Substitutions in a nanobody designed against YafY

The target was the DNA-binding transcriptional regulator YafY from unclassified Breznakia, possibly a single domain of it.

Target sequence: MRKDYRFFKLTRIPDIEMIDEYFVRDIPENIFERSDDFEMEMIQVTLLFDVSMRTRVFEKFEEEDIQIKEEGIYVYTEMPNNDLLDSYILSCGDKVKVITPDVVRTRIIEKAKKLLEKYNI

Starting nanobody, numbered sequentially along the chain: EVQLVESGGGLVQTGDSLRLSCAASGSITEINIMAWFRQAPGKQRELVARVDSDGRTGYADFAKVRFTISRDTAKQTVYLQMSSLRPEDTAVYYCAVIIDLKQYWGQGTQVTVSS

Computed backbone of the complex, before any changes:
């Protein structure tokens, strides 16, 4: 069973790369480069903090949004879905983990990968 | 303990201009984003324009040409200059800010544009 079934027969387009088979690639590249800075969307997040962060967590978040559990300190709150959130998460170093949502977790992972690439790792 | 005070709304005619103001006060450490939203009767609230702490701005398509957002950092105030107003601009306009990763809303100011 092939995991890499992404390759498919690419048929040469008769005149130009305006191939009717992969219409999906008509999306302009600037869509990928659009900053979400224009949108002011709040998103529900779940963060897991290391217990060493207790004082900082209680100083920043409302007590009703905080749950202390065996594995650490959970925070359930709304935060901006943009670089403000990402910068905050990254400022906590390895003392915080994004549990949900996946869109935020994925952004953090991608930024961490790019950071490692800058150090040739 | 953040308070937002909006002003500048009112009744105007098609083609008129209005300037909305929103002053933030209280225990404010850092205002990351200031924005204007609007909600017309029977419609969902929509972003009109925003400005961040670096002065970068963003506008909805309907606002790009006719509206200008600006901020006065010393007064912690955001403005929306609206020009060439049309009846479809009739809405309640809300100020919103993000301070320390939290969002705050004003009470709204009515803008009514008669034909």
């Amino acid at each position: 069973m092939r995991k890499d079934y992404r390759f498919f027969k690419l048929t040469r387009i008769p005149d130009i790369e305006m191939i009717d088979e992969y219409f999906v690639r008509d999306i302009p590249e600037n869509i990928f480069e659009r900053s979400d800075d224009f949108e002011m969307e709040m998103i529900q997040v779940t963060l897991l903090f290391d217990v060493s962060m207790r004082t900082r967590v209680f100083e920043k978040f409302e007590e009703e949004d905080i749950q202390i559990k065996e594995e650490g300190i959970y925070v359930y709150t709304e935060m901006p879905n943009n670089d403000l959130l990402d910068s905050y998460i990254l400022s906590c170093g390895d003392k915080v983990k994004v549990i949900t949502p996946d869109v935020v977790r994925t952004r953090i992972i991608e930024k961490a990968k790019k950071l490692l690439e800058k150090y040739n790792i | 303990e953040v308070q937002l005070v909006e002003s500048g709304g009112g009744l105007v005619q098609t083609g008129d201009s209005l300037r909305l103001s929103c002053a933030a006060s209280g225990s404010i450490t850092e205002i990351n984003i200031m924005a204007w939203f609007r909600q017309a009767p029977g419609k969902q609230r929509e972003l009109v324009a925003r400005v961040d702490s670096d002065g970068r701005t963003g506008y909805a398509d309907f606002a790009k040409v006719r509206f200008t957002i600006s901020r006065d950092t010393a007064k912690q105030t955001v403005y929306l200059q609206m020009s060439s107003l049309r009846p479809e601009d009739t809405a309640v306009y809300y100020c919103a800010v993000i301070i320390d990763l939290k969002q705050y809303w004003g009470q709204g100011t009515q803008v009514t544009v008669s034909s």

All structures and binding effects described here were predicted by computation, and none was measured.

Step 1. Q103M replaced a CDR3 glutamine that lay against target M42. Our calculations indicated that it favored complex formation. The methionine touched both target M40 and M42, probably because a flexible, nonpolar chain suits this greasy patch better than an amide. The binder shifted, and its R50 stopped packing against target D37. The variant became the parent sequence, the base for further substitutions.

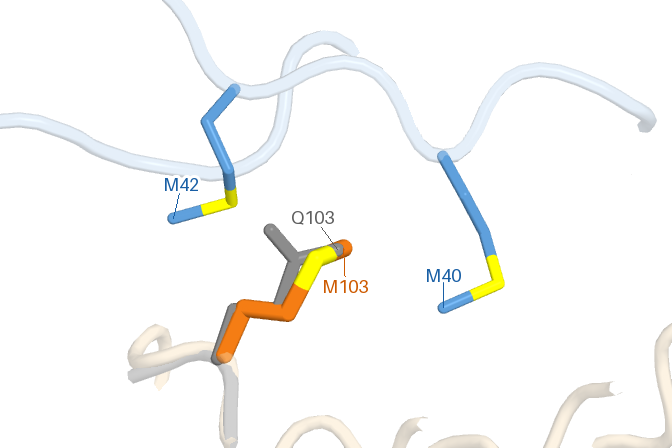
Q103M beside target M40 and M42, with the old side chain gray and overlaid on the new pose, the new one orange and target residues blue. The close-ups each come from a single predicted structure, whose polar contacts are dashed; the text counts only contacts that most of the models share.

Step 2. Y59D changed a CDR2 tyrosine that only grazed target F38. It left the nanobody a predicted binder of about equal strength. The aspartate grazed F38 too, suggesting that the ring had contributed little. The parent sequence was retained.

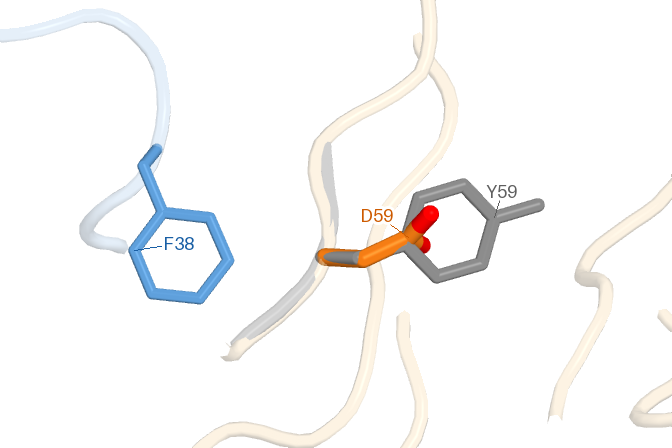
Y59D near target F38.

Step 3. K102V removed a CDR3 lysine that formed a salt bridge with target E62. The variant was predicted to bind more weakly than the parent sequence. Valine, short and uncharged, found no steady partner, so the lost charge pair was the likely cost. K102 stayed.

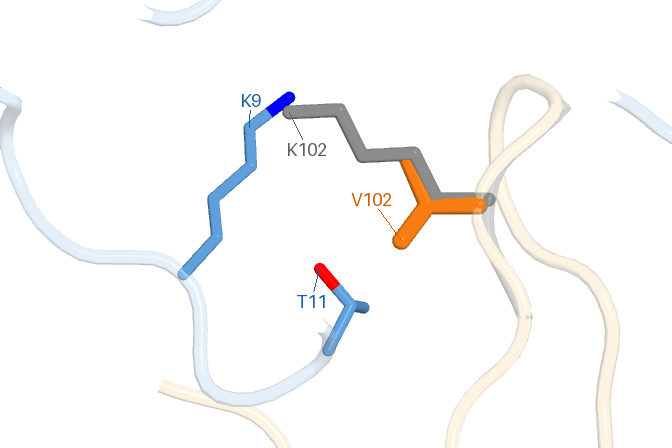
K102V with target K9 and T11.

Step 4. I98L, K102N and M103S altered CDR3 together. I98 had rested on target M40, P80 and L84, K102 had paired with target E62, and M103 had covered target M40 and M42. Our calculations indicated that the combination strongly disfavored complex formation, and it was dropped. No reliable pose emerged. Lost charge and disturbed nonpolar packing could both have contributed, but their shares could not be separated.

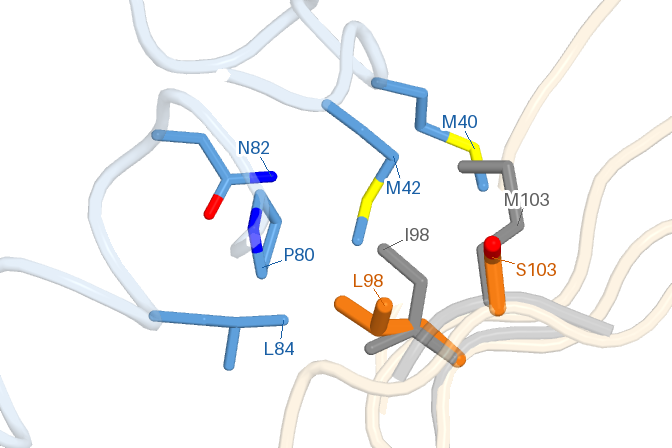
I98L and M103S placed on the parent's pose, with target M40, M42, P80, N82 and L84.

Step 5. I33M, R50T and D100E touched all three CDRs. I33 had contacted target M40 and L84, R50 had hydrogen-bonded to the backbone of target D37 while lying against F38 and M40, and D100 had formed a salt bridge with target K60. Predicted binding was about unchanged. M33 kept only M40, T50 kept only F38, and E100 merely brushed K60. The contacts did not explain why these losses cost so little. The parent sequence stood.

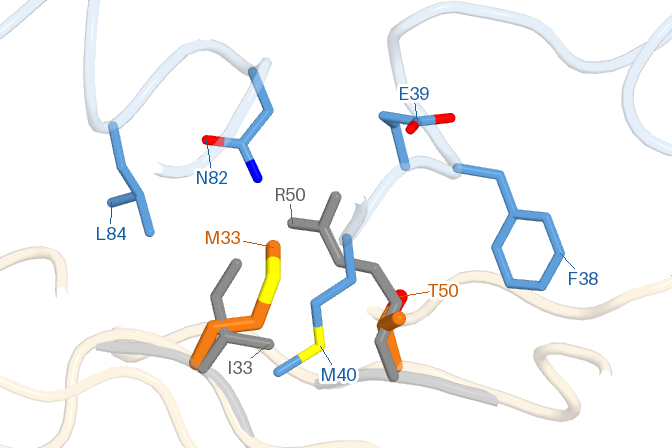
I33M and R50T with target F38, E39, M40, N82 and L84.

Step 6. I98H replaced the CDR3 isoleucine seated among target M40, P80 and L84. The variant was computed to be much the weaker binder and was discarded. It could not be placed with confidence. A flat, polar imidazole was probably a poor match for these nonpolar neighbors.

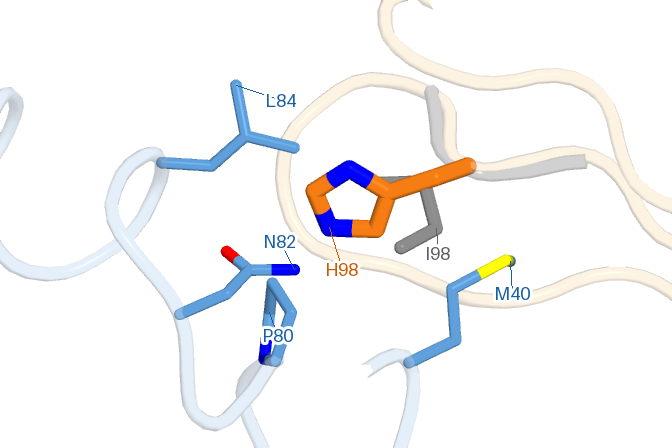
I98H placed on the parent's pose, with target M40, P80, N82 and L84.

Step 7. A35Q enlarged a CDR1 alanine that touched target M40. Our calculations indicated that it strongly disfavored complex formation, and no dependable pose was found. Binder I33, F37, I98 and M103 also surrounded M40, so the small alanine may have left room that glutamine could not. A35 was kept.

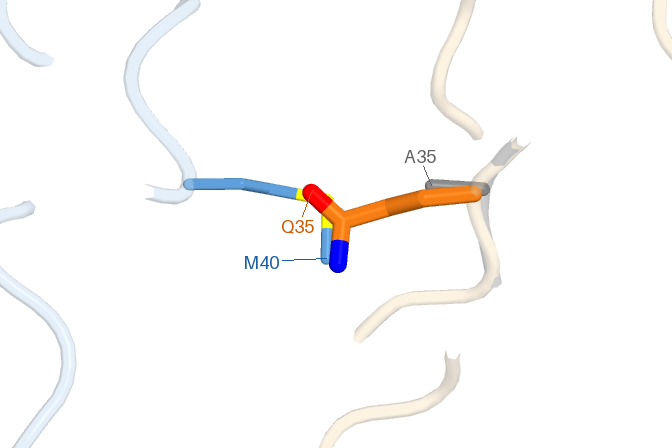
A35Q placed on the parent's pose, with target M40.

Step 8. N32D, Y59Q and I98V were made together. N32 in CDR1 had touched target L84, Y59 had grazed target F38, and I98 had contacted target M40, P80 and L84. The set left the nanobody a weaker predicted binder and was not adopted. D32 and Q59 preserved the old contacts, whereas V98, one carbon shorter than isoleucine, reached only L84. That made valine a plausible cause, although it was not tested alone.

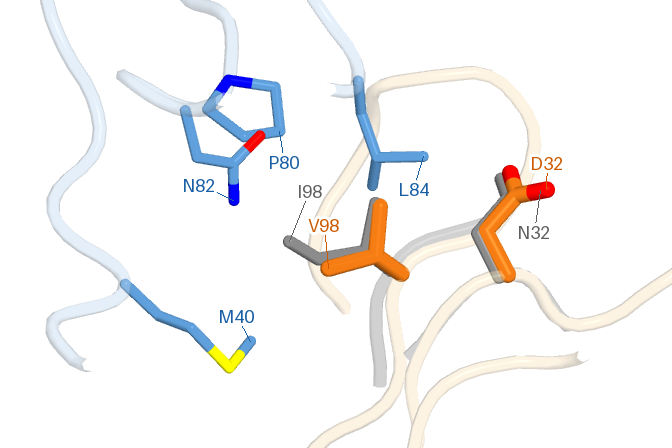
I98V and N32D with target M40, P80, N82 and L84.

Step 9. N32V put a nonpolar residue in place of the CDR1 asparagine lying against target L84. The variant was predicted to bind far more weakly, with no trustworthy pose, and was set aside. Valine beside leucine looks reasonable, so the contact did not explain the result. Branching next to the backbone may have disturbed the loop.

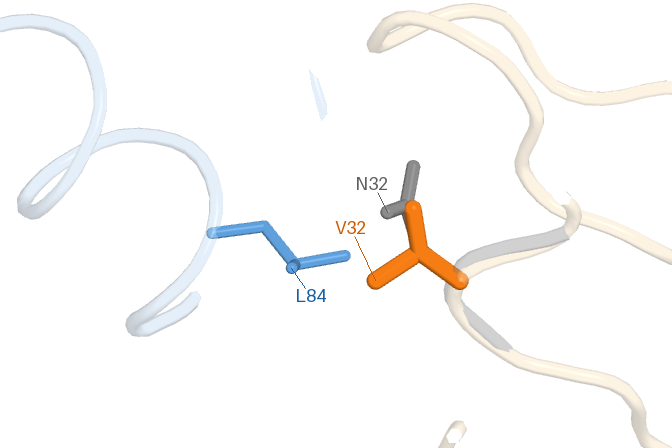
N32V placed on the parent's pose, with target L84.

Step 10. E30D, D100N and M103L were each chemically modest. E30 in CDR1 had no steady target contact, D100 paired with target K60, and M103 lay on target M40 and M42. Our calculations indicated that together they strongly disfavored complex formation. The pose was uncertain. Asparagine cannot form a salt bridge, and leucine is branched where methionine is straight, but neither could be singled out. None was kept.

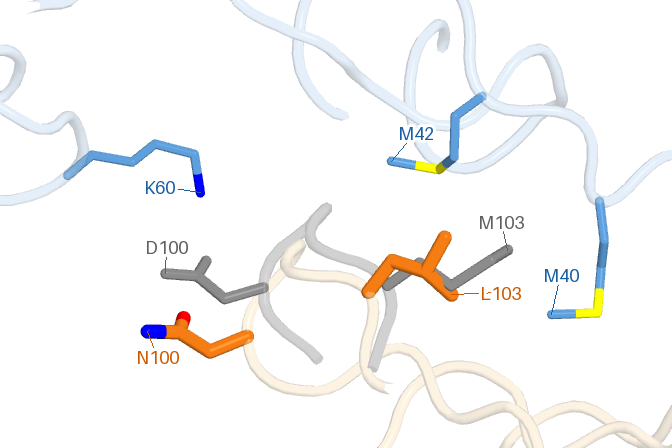
M103L and D100N placed on the parent's pose, with target M40, M42 and K60.

Step 11. I98T returned to the isoleucine contacting target M40, P80 and L84. It left the nanobody a much weaker predicted binder, without a credible pose. Threonine keeps the branching but is shorter and carries a hydroxyl. Taken with histidine, this suggested that the site needed nonpolar bulk of the right shape. I98 remained.

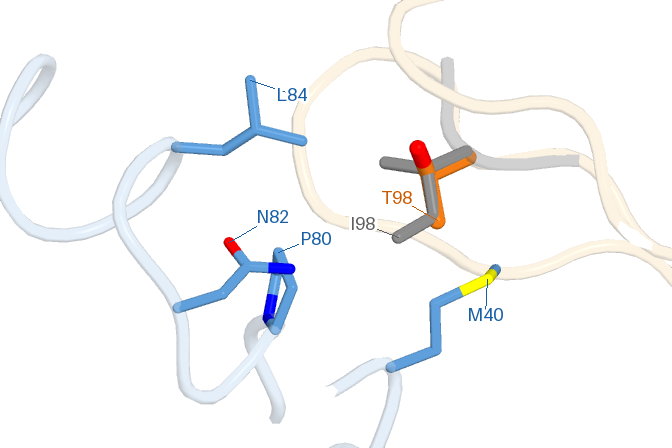
I98T placed on the parent's pose, with target M40, P80, N82 and L84.

Step 12. G58E and Y59R changed CDR2 residues that skimmed target F38, while L101P replaced a CDR3 leucine nestled against target M79, P80, L84 and Y88. The variant was computed to be far weaker than the parent sequence and was dropped. No convincing pose was obtained. Proline would sacrifice leucine's reach and constrain the loop, though a glutamate near acidic target D37 might also have hurt.

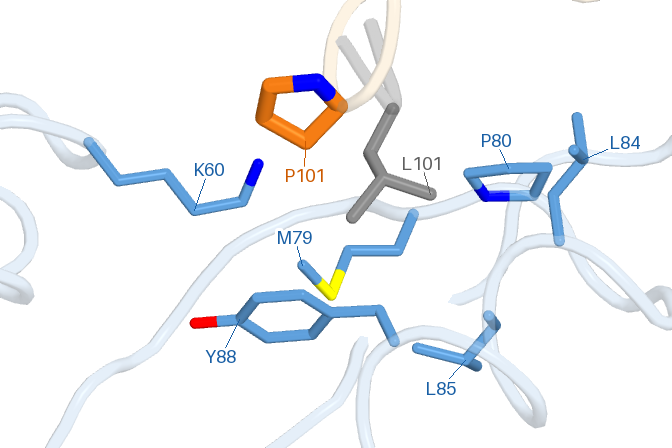
L101P placed on the parent's pose, with target K60, M79, P80, L84, L85 and Y88.

Step 13. D100F replaced the CDR3 aspartate that formed a salt bridge with target K60. Our calculations indicated that it favored complex formation. The ring packed against target K60, F61 and Y88. As the binder shifted, its L101 gained target L85 and its K102 lost the bridge to target E62. Burying aromatic surface apparently outweighed both charge pairs, which often contribute little when exposed to water. This became the parent sequence.

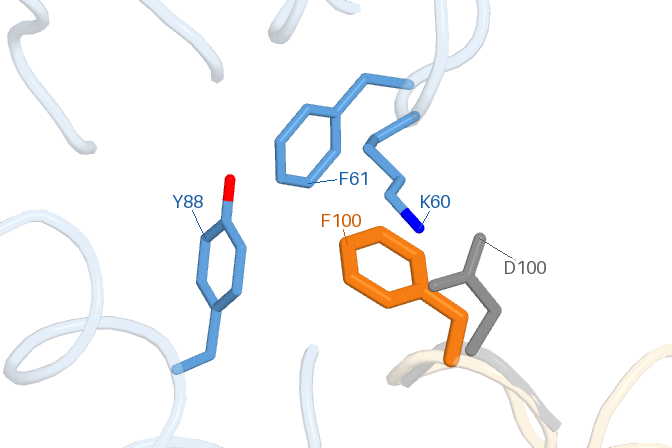
D100F with target K60, F61 and Y88.

Step 14. F100E put an acid in place of the ring lying against target K60, F61 and Y88. It left the nanobody a far weaker predicted binder. Glutamate only brushed K60, and binder L101 lost target L85. The bridge from binder K102 to target E62 returned but evidently could not compensate, supporting the importance of nonpolar packing here. F100 stayed.

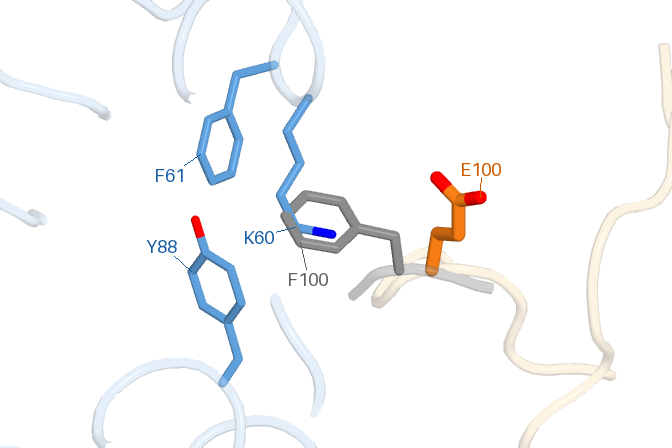
F100E with target K60, F61 and Y88.

Step 15. D52H changed a CDR2 aspartate with no steady target contact. The variant was predicted to be the weaker binder and was not kept. Histidine made only glancing contact with target E39, and the pose shifted. The contacts offered no clear explanation.

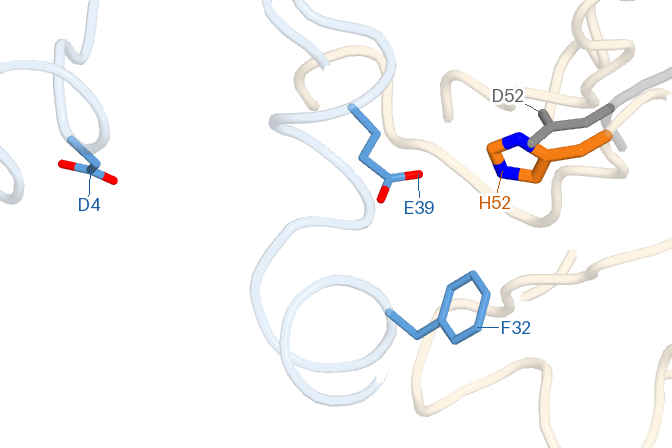
D52H with target D4, F32 and E39.

Step 16. N32D, G58R and Y59M were combined. N32 had touched target L84, while G58 and Y59 had grazed target F38. Our calculations indicated that the set favored complex formation. R58 formed a salt bridge with target D37 and lay against F38, D32 and M59 kept the old contacts, and binder L101 gained target F61. Arginine's long, positively charged chain plausibly suited the adjacent acid and ring, but no variant isolated its effect. All three substitutions entered the parent sequence.

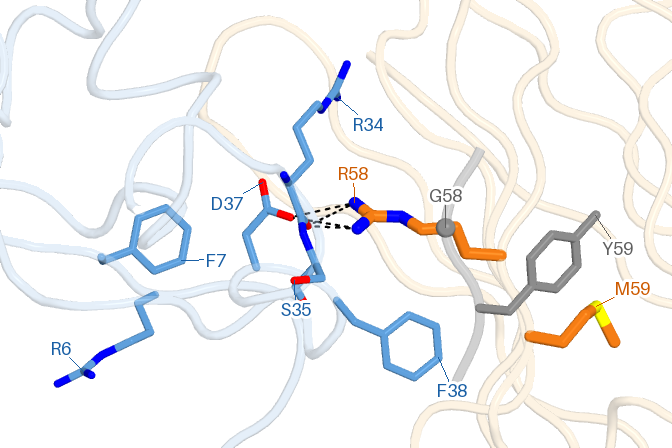
G58R and Y59M with target R6, F7, R34, S35, D37 and F38.

Step 17. D52E lengthened the CDR2 aspartate that lacked a steady partner. It left the nanobody about equally good in predicted binding. Glutamate found no lasting contact either, and binder L101 lost target F61 at no evident cost. Since histidine had fared worse, an acid here might matter indirectly. The parent sequence was unchanged.

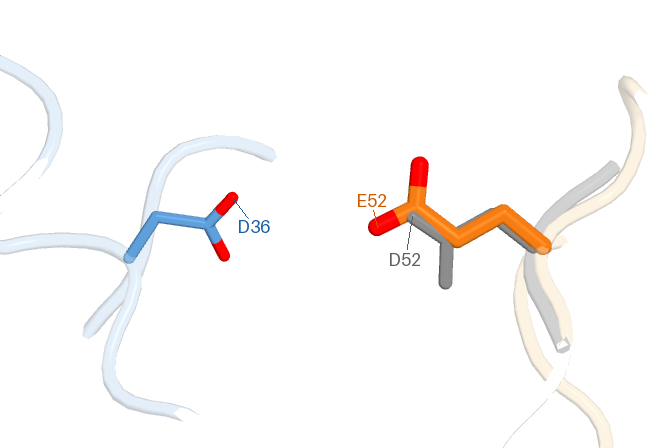
D52E near target D36.

Step 18. M103V shortened the CDR3 residue spanning target M40 and M42. The variant was computed to be much the weaker binder, and its pose was unresolved. Glutamine had been tolerated here and methionine preferred, so a long chain unbranched near the backbone seemed to matter more than nonpolar character alone. M103 was retained.

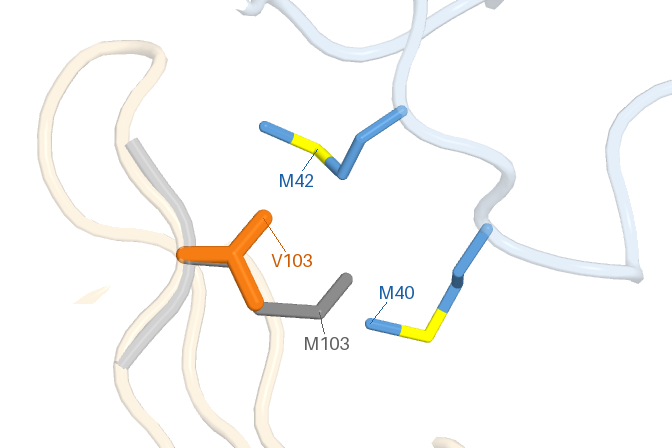
M103V placed on the parent's pose, with target M40 and M42.

Step 19. F100W enlarged the ring that contacted target K60, F61 and Y88. Our calculations indicated that it disfavored complex formation. Tryptophan kept K60 and Y88 but lost F61, and binder L101 lost target F61 and L85. The larger ring probably kept the loop from settling as closely. F100 was kept.

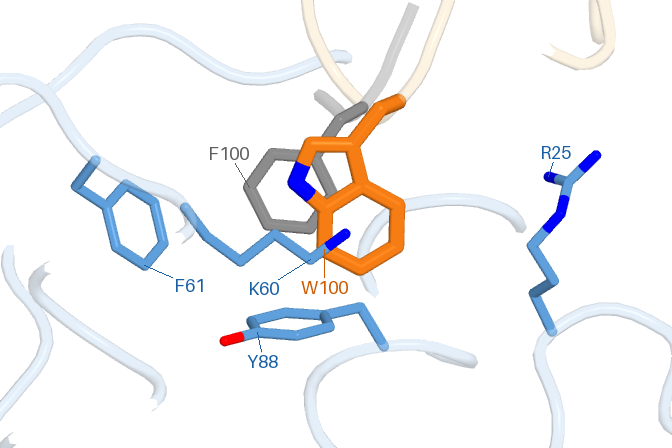
F100W with target R25, K60, F61 and Y88.

The best design overall came from step 16 and carried N32D, G58R, Y59M, D100F and Q103M. It was predicted to bind far better than the starting nanobody, with a confidently modelled interface.

Final sequence: EVQLVESGGGLVQTGDSLRLSCAASGSITEIDIMAWFRQAPGKQRELVARVDSDGRTRMADFAKVRFTISRDTAKQTVYLQMSSLRPEDTAVYYCAVIIFLKMYWGQGTQVTVSS

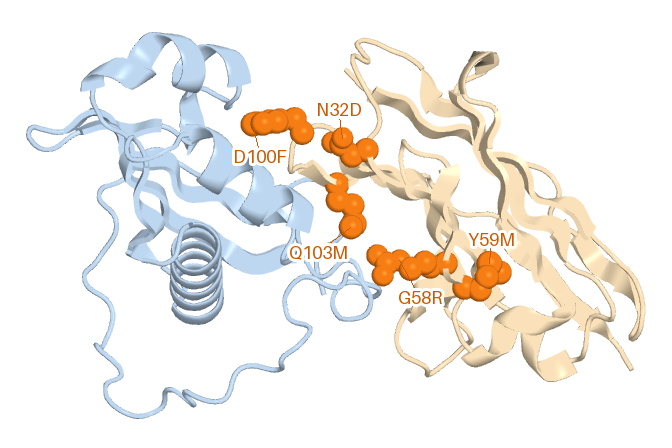
The final complex, with the target pale blue, the binder pale orange and side chains that differ from the start as orange spheres.

Against this target, the predictions favored a largely nonpolar interface with closely fitted side chains. Target M40 was central, surrounded by binder I33, A35, F37, L47, R50, I98 and M103. The preferred residues were a small alanine at 35, isoleucine at 98 and a long, flexible methionine at 103, which also reached target M42. Phenylalanine at 100 and leucine at 101 covered the neighboring surface, including target F61, P80, L84, L85 and Y88.

At the target's D37 and F38 loop, the best design had binder R50 bonding to the backbone and R58 pairing with the acid, although neither was tested alone. Binder position 59 appeared permissive, and position 32 accommodated asparagine or aspartate.

The predictions argued against glutamine at 35, polar residues at 98, valine at 32 or 103, histidine at 52, and an acid or an oversized ring at 100. Valine at 102 was also unfavorable while that lysine was paired with target E62, but the salt bridges from CDR3 were worth trading for well-fitted aromatic packing.